Side-chain replacements in a minibinder against a staphylococcal YolD-like protein

The target is a YolD-like family protein from Staphylococcus, possibly a single domain of it.

Target sequence: MIPEQYERINAFIENQNKITMPSLSDDQFNILNRRLIEKYTTHQLAMISYFRNGTIHSIAAYIKRIDTLKRYITISNENGSQTMKLKFAVLCYIE

Starting minibinder sequence: MSKELIKELERMIKSLIKEVKAHEKELRKYDSDKARKIEKKLLNIVLLFAKLEVNPDDDSNFESKRKEIMSKIKSLRKMIEDFIKENN

Structure prediction before any mutation:
């Protein structure tokens, strides 16, 4: 298989795996809200699943800030050297 | 029109956030459990609103969800007002 054909096949496979943002049921939303508050207030490591670029991503992180006006959370690694902002709207679940 | 209803709800939520912030220090000082409960209820309202505004025209339960959020806003405002009366 020549390299250009391999790259085209991989791009095709990647596009086949994209999904749309999942809708949360009321129960799933209530669980998400409860878990977010729990992990934030207890300063515990959380496994955060969020939607980005057609796929669901998972990251183990600490919830450092909840901004209700701008509607995002700030998450970080253990020592705080890497941080990331996630809009409320992209959050799928937290465990 | 759902756009006008969304903007109205957003204004109510922004007003509520400012009201909570205005009393945050007093709440934490005199009744930390109520302060935590108020923060939790505010976050719940904001999370509900964030999901509602994504695809409002596609949601067959839009009006019901909007009314639920409005009811939660009213309940939270009453909780804050009761705190102010009891501690001031």
């Amino acid at each position: 298989m020549i390299p250009e054909q391999y790259e085209r096949i991989n791009a095709f496979i990647e596009n086949q795996n994209k999904i749309t943002m999942p809708s949360l049921s009321d129960d799933q939303f209530n669980i998400l809200n409860r878990r977010l508050i729990e992990k934030y207030t207890t300063h515990q490591l959380a496994m955060i699943s969020y939607f980005r670029n057609g796929t669901i991503h998972s990251i183990a992180a600490y919830i450092k800030r909840i901004d209700t006006l701008k509607r995002y959370i700030t998450i970080s690694n253990e020592n705080g050297s890497q941080t990331m902002k996630l809009k409320f709207a992209v959050l799928c679940y937290i465990e | 029109m759902s756009k006008e209803l969304i903007k109205e709800l957003e204004r109510m939520i922004k007003s509520l956030i400012k009201e909570v912030k205005a009393h945050e220090k007093e709440l934490r000082k005199y009744d930390s459990d109520k302060a935590r409960k108020i923060e939790k209820k505010l976050l719940n309202i904001v999370l509900l609103f964030a999901k509602l505004e994504v695809n409002p025209d596609d949601d067959s339960n839009f009006e019901s969800k909007r009314k639920e959020i409005m009811s939660k806003i009213k309940s939270l405002r009453k909780m804050i007002e009761d705190f102010i009366k009891e501690n001031n």

All structures and changes in binding described here are predictions, not measurements.

The first candidate, I17A, scores far below the starting design, which serves as the running best. Ile17, in the binder's first helix, packs against the target loop residues Thr68 and Leu69. With alanine the complex cannot be placed reliably, perhaps because a methyl group is too short to reach that loop.

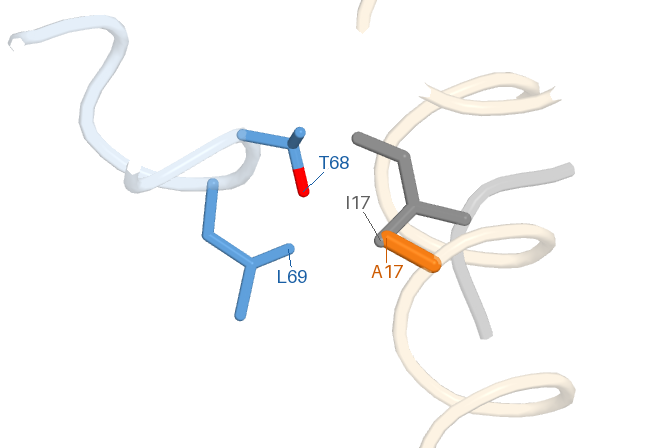
I17A beside target Thr68 and Leu69, with the old side chain gray, the new one orange and target residues blue. These views use one predicted model apiece and draw its polar contacts as dashes; the discussion ignores those that don't recur across predictions.

With I17K, the modelled interface deteriorates. No dependable pose replaces the isoleucine's packing on target Thr68 and Leu69. A long, charged lysine is plausibly a poor match for so close a contact.

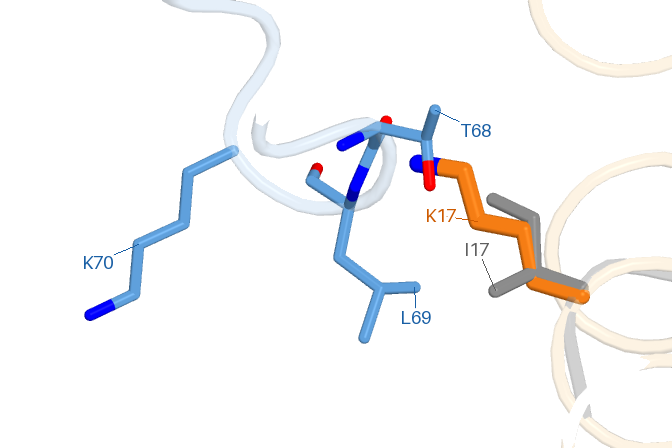
I17K laid onto the earlier pose, with target Thr68, Leu69 and Lys70.

N44E and A50G together rank far worse. In the binder's second helix, Asn44 hydrogen-bonds to target Asn33, and Ala50 rests on target Phe88. The candidate's pose is uncertain, and this pair alone cannot show which replacement is responsible.

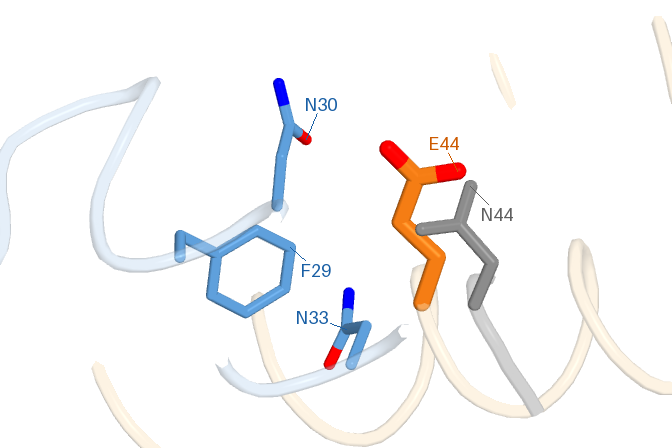
N44E with target Phe29, Asn30 and Asn33.

A50G by itself also sends computed binding sharply down, again without a reliable pose. It is therefore sufficient for a large loss, and the effect of N44E remains unknown. Glycine removes the methyl group that touches target Phe88 and tends to loosen helices, either of which could matter.

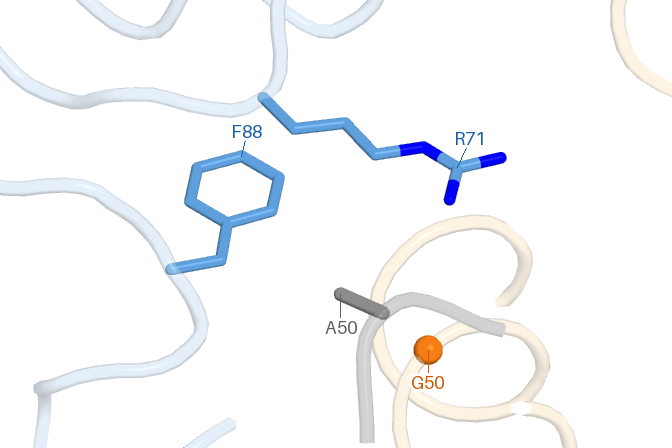
A50G with target Arg71 and Phe88.

I17F is predicted to destabilize the complex greatly, and the binder's position becomes unclear. Phenylalanine is hydrophobic like isoleucine, but its rigid ring may be too bulky beside target Thr68 and Leu69.

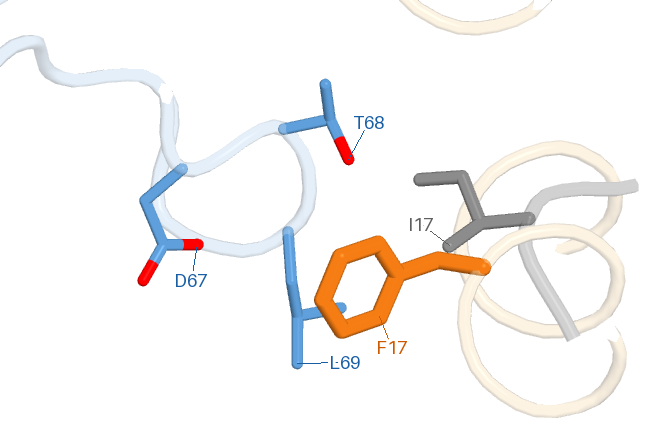
I17F with target Asp67, Thr68 and Leu69.

The candidate combining L43K and L47N scores far below the running best. Both leucines lie in the binder's second helix, Leu43 against target Ile37, Ile66 and Phe88, and Leu47 against target Asn33, Leu36 and Phe88. No trustworthy pose emerges. Burying charged or polar groups on this largely nonpolar patch is probably costly, though the two effects cannot be separated.

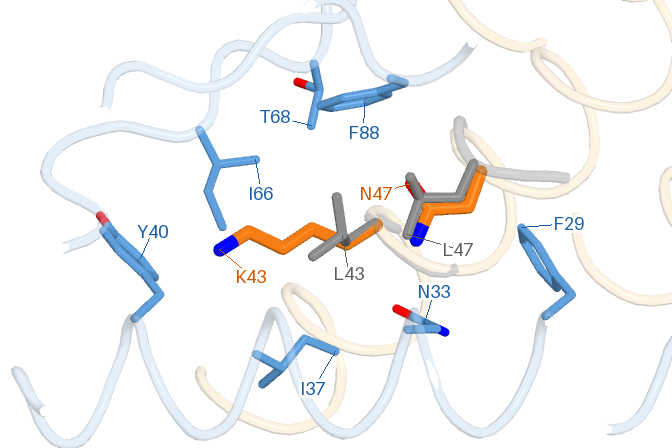
L43K and L47N laid onto the earlier pose, with target residues including Asn33, Ile37, Ile66 and Phe88.

Pairing I17A with F49Y makes the modelled interface much worse. The binder's Phe49 packs against target Arg71, and tyrosine adds a hydroxyl to that ring, but the pose is too uncertain to assess it. Since I17A alone causes a large loss, little can be concluded about F49Y.

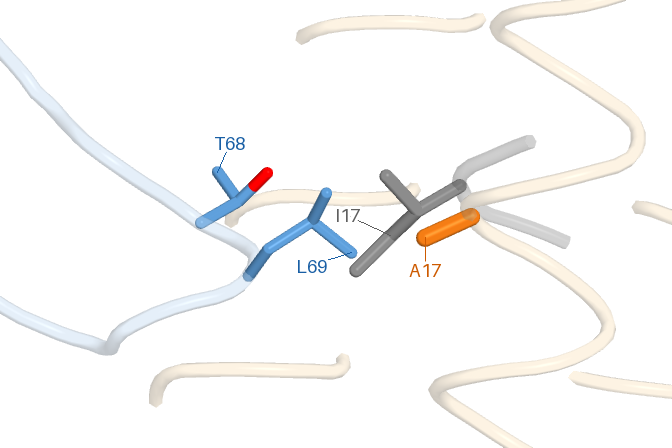
I17A with target Thr68 and Leu69.

L48F ranks better than the starting design and becomes the running best. Like the leucine, the new ring in the binder's second helix packs on Phe29 of a target helix, and it may offer a broader surface there. The binder's Ala50 gains contact with target Ala89, and its Lys51 with target Leu24. The improvement comes although binder Asn44 loses its hydrogen bond to target Asn33, binder Leu47 leaves target Leu36, and binder Glu68 approaches the similarly charged target Asp26.

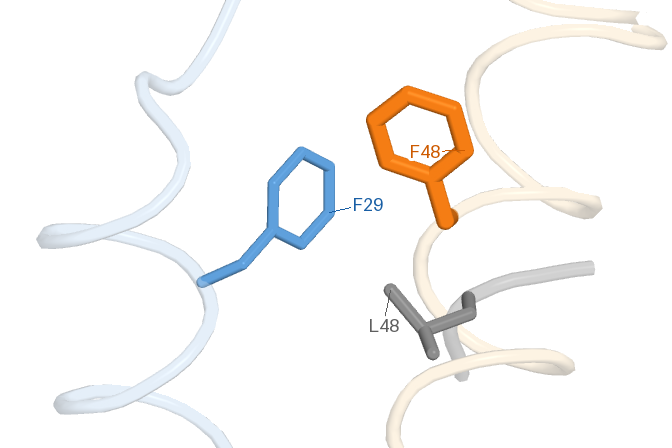
L48F with target Phe29.

On this background, V46L lowers computed binding steeply. Val46, in the binder's second helix, sits among target Thr68, Arg71 and Phe88, and the leucine candidate has no well-defined pose. The site appears to suit valine's compact shape, with little room for an extra carbon.

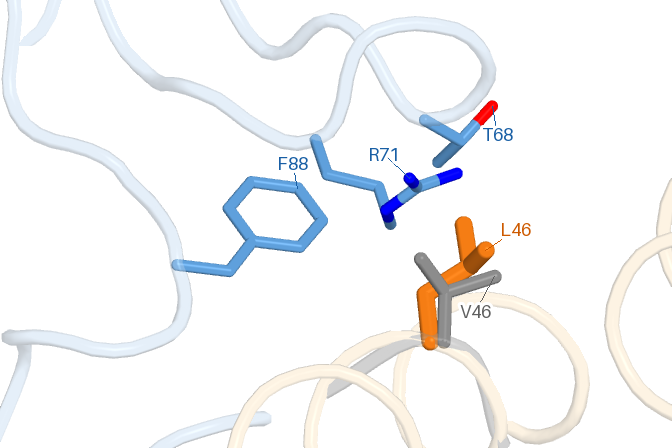
V46L laid onto the earlier pose, with target Thr68, Arg71 and Phe88.

V46N with K51N ranks far worse, and its docking is unreliable. Besides altering the valine site, it removes the binder's Lys51, which packs on target Leu24, Phe29 and Ala89 and hydrogen-bonds to the backbone of target Ala89 and Leu91. Asparagine may be too polar for the first site or too short for the second.

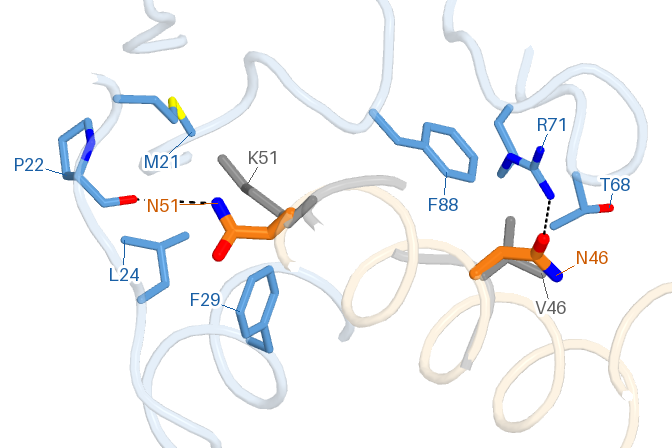
K51N and V46N with target residues including Leu24, Phe29, Thr68, Arg71 and Phe88.

Under L43N the modelled interface deteriorates severely. In the running best, the binder's Leu43 contacts target Asn33, Leu36, Ile37 and Phe88, whereas the asparagine candidate does not settle into a credible pose. The two side chains are similar in size, which points to polarity as the likely problem.

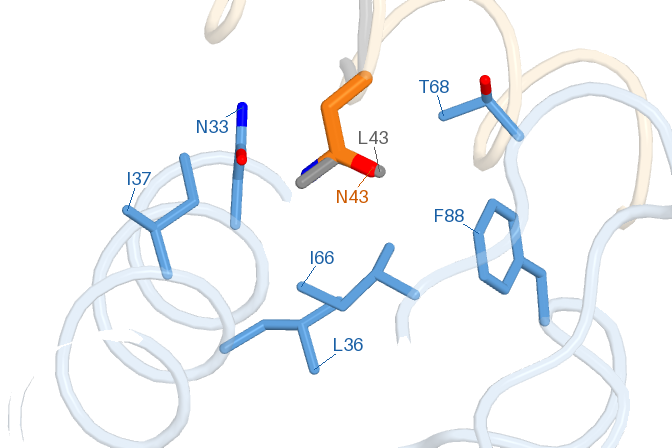
L43N laid onto the earlier pose, with target residues including Asn33, Leu36, Ile37 and Phe88.

K14S and K51H together score far above the running best, and both are carried forward with L48F. In the binder's first helix, Lys14 only grazes target Leu69, and the serine makes no lasting target contact. The binder's His51 keeps the packing on target Leu24, Phe29 and Ala89 and the hydrogen bond to the Leu91 backbone, while bonding to the backbone of Phe88 in place of Ala89. Lys65, in the binder's third helix, also gains a hydrogen bond to target Ser23. A ring that both packs and hydrogen-bonds is a plausible source of the gain, but neither replacement is tested alone.

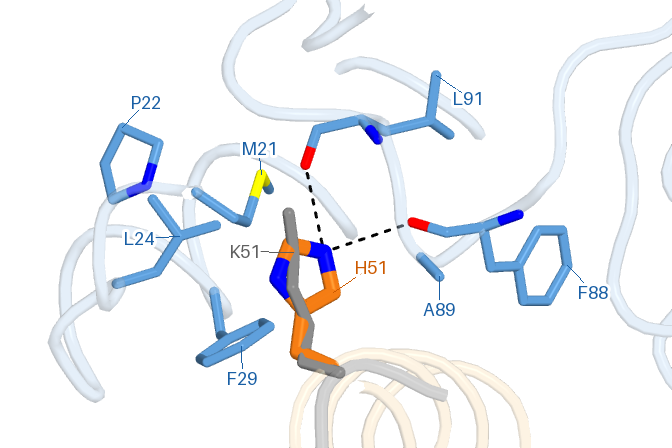
K51H with target residues including Leu24, Phe29, Phe88, Ala89 and Leu91.

L43S is predicted to destabilize this complex substantially. The serine hydrogen-bonds to target Asn33 but gives up the leucine's packing on target Asn33, Leu36, Ile37 and Phe88, and the binder's Lys40 loses contact with target Ile37. The new bond apparently cannot make up for uncovering the nonpolar patch.

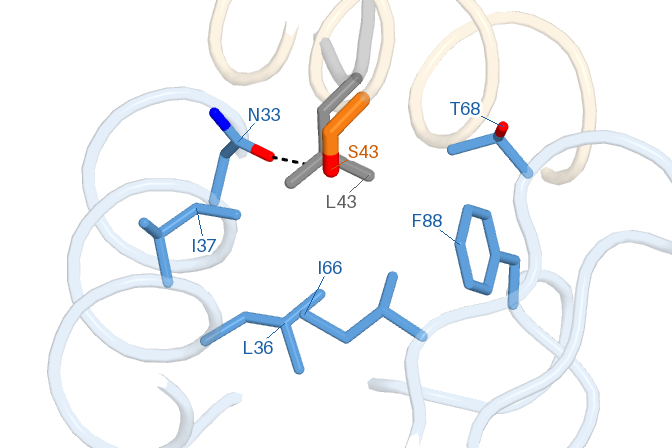
L43S with target residues including Asn33, Leu36, Ile37 and Phe88.

Computed binding also falls far with L43Y. The tyrosine keeps contact with target Ile37 but lies against Ile66 and Thr68 instead of Asn33, Leu36 and Phe88, and binder Lys65 loses its bond to target Ser23. The larger ring seems unable to occupy the space that leucine fills.

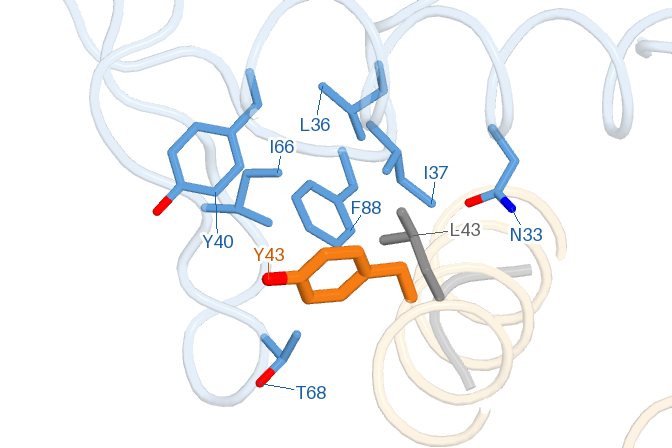
L43Y with target residues including Ile37, Ile66, Thr68 and Phe88.

I17N ranks about level with the running best and is not retained. The binder's Ile17 now touches only target Leu69, whereas asparagine packs on target Thr68 and Leu69 and hydrogen-bonds to the threonine's side chain and backbone. Binder Asn44 loses a hydrogen bond to target Asn30. Taken with the alanine, lysine and phenylalanine results on the starting design, this suggests that moderate size matters more here than hydrophobicity.

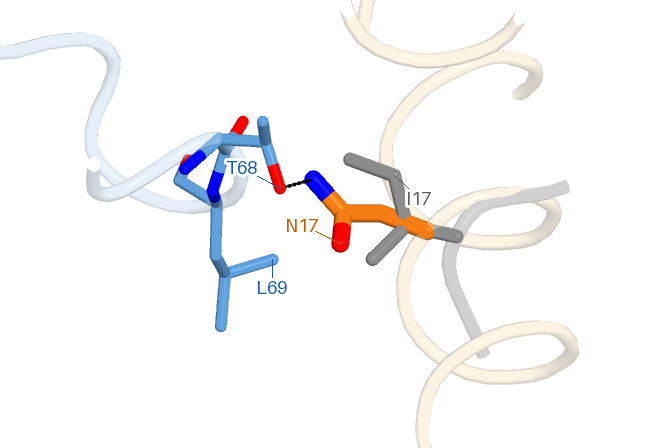
I17N with target Thr68 and Leu69.

E53R leaves computed binding essentially unchanged and is set aside. It turns a salt bridge from the binder's second helix to target Arg71 into a close approach of positive charges. Binder Leu42, Leu43 and Val54 gain packing on target Thr68, Ile66 and Met21, respectively, while some contacts with target Asn30 and Asn33 disappear. These shifts may offset one another, or the salt bridge may contribute little.

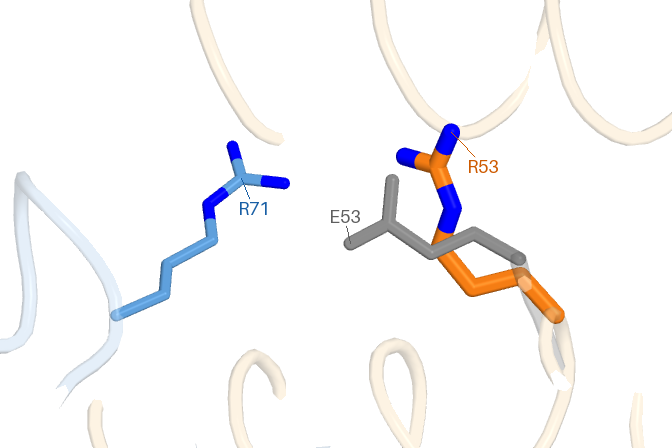
E53R with target Arg71.

With E10D the candidate scores about the same, so the running best stands. The shorter acid in the binder's first helix preserves the salt bridge to target Arg71, which may explain the tolerance. Binder Ser14 gains a hydrogen bond to that arginine as binder Glu53 loses its salt bridge to it, and other contacts are exchanged with no evident net effect.

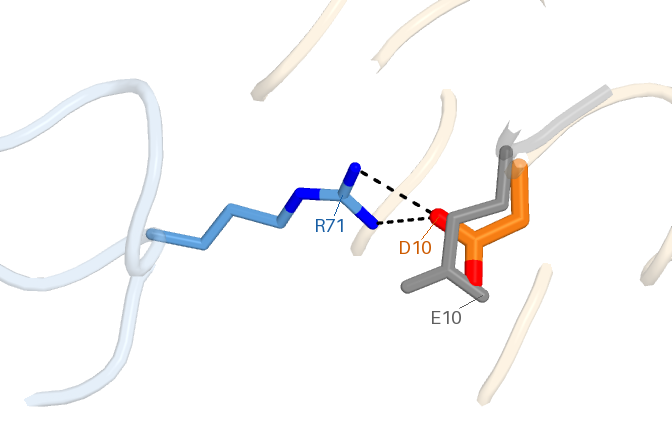
E10D with target Arg71.

K40I combined with L43Y ranks far worse. In the binder's second helix, Ile40 keeps the lysine's backbone hydrogen bond to target Asn33 and its packing on target Ile37, and binder Asn44 gains a backbone bond to target Asn33. The tyrosine again shifts toward target Ile66 and Thr68. L43Y alone is enough for a large loss, and K40I does not rescue it.

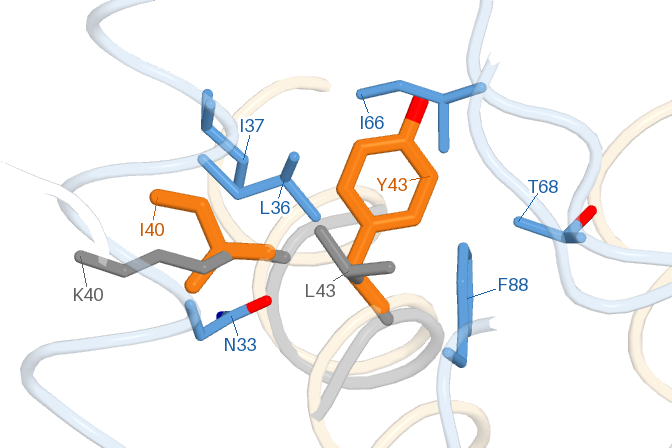
L43Y and K40I with target residues including Asn33, Ile37, Ile66 and Thr68.

With F48R the modelled interface improves, and the replacement is kept. The binder's Arg48 still packs on target Phe29, and it adds a salt bridge to target Asp26 and hydrogen bonds to the Asp26 backbone and to target Asn30. Arginine probably suits this site because its long stem covers the aromatic ring while its charged tip reaches the polar residues nearby.

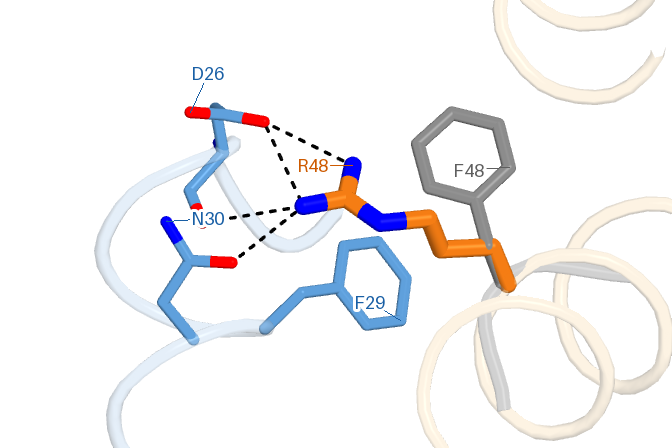
F48R with target Asp26, Phe29 and Asn30.

This candidate is the best overall. It differs from the starting design by K14S, L48R and K51H, scores far above it, and has a confidently predicted interface.

Final sequence: MSKELIKELERMISSLIKEVKAHEKELRKYDSDKARKIEKKLLNIVLRFAHLEVNPDDDSNFESKRKEIMSKIKSLRKMIEDFIKENN

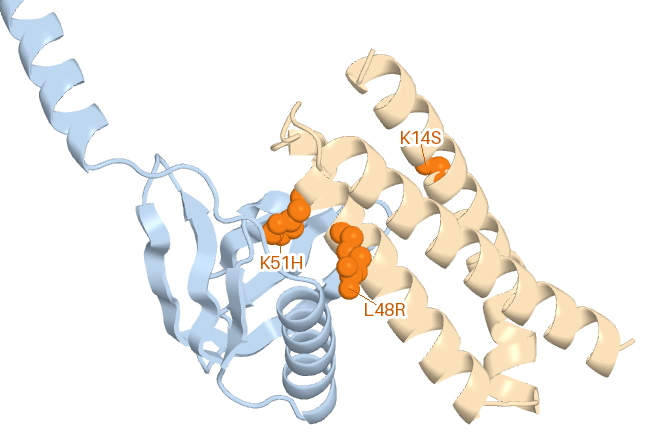
The final complex, with the target pale blue, the binder pale orange and side chains that differ from the start as orange spheres.

The predictions favor a binder whose second helix fits closely over the nonpolar patch around target Phe88. On the binder, this means leucine at position 43, valine at 46 and alanine at 50, with Leu47 alongside, although that residue is never varied alone. Polar or aromatic side chains at 43, leucine at 46 and glycine at 50 are best avoided. Binder position 17 appears to need a medium-sized side chain, either isoleucine or asparagine, against the target's Thr68 and Leu69 loop, and alanine, lysine and phenylalanine all lower computed binding there.

Around target Phe29, the predictions favor side chains that combine packing with polar contacts. These are arginine at binder position 48, reaching target Asp26 and Asn30, and histidine at 51, bonding to the target backbone, though the support for histidine comes only together with Ser14. The acids facing target Arg71 appear less demanding, since shortening binder Glu10 or reversing the charge of binder Glu53 leaves predicted binding about the same.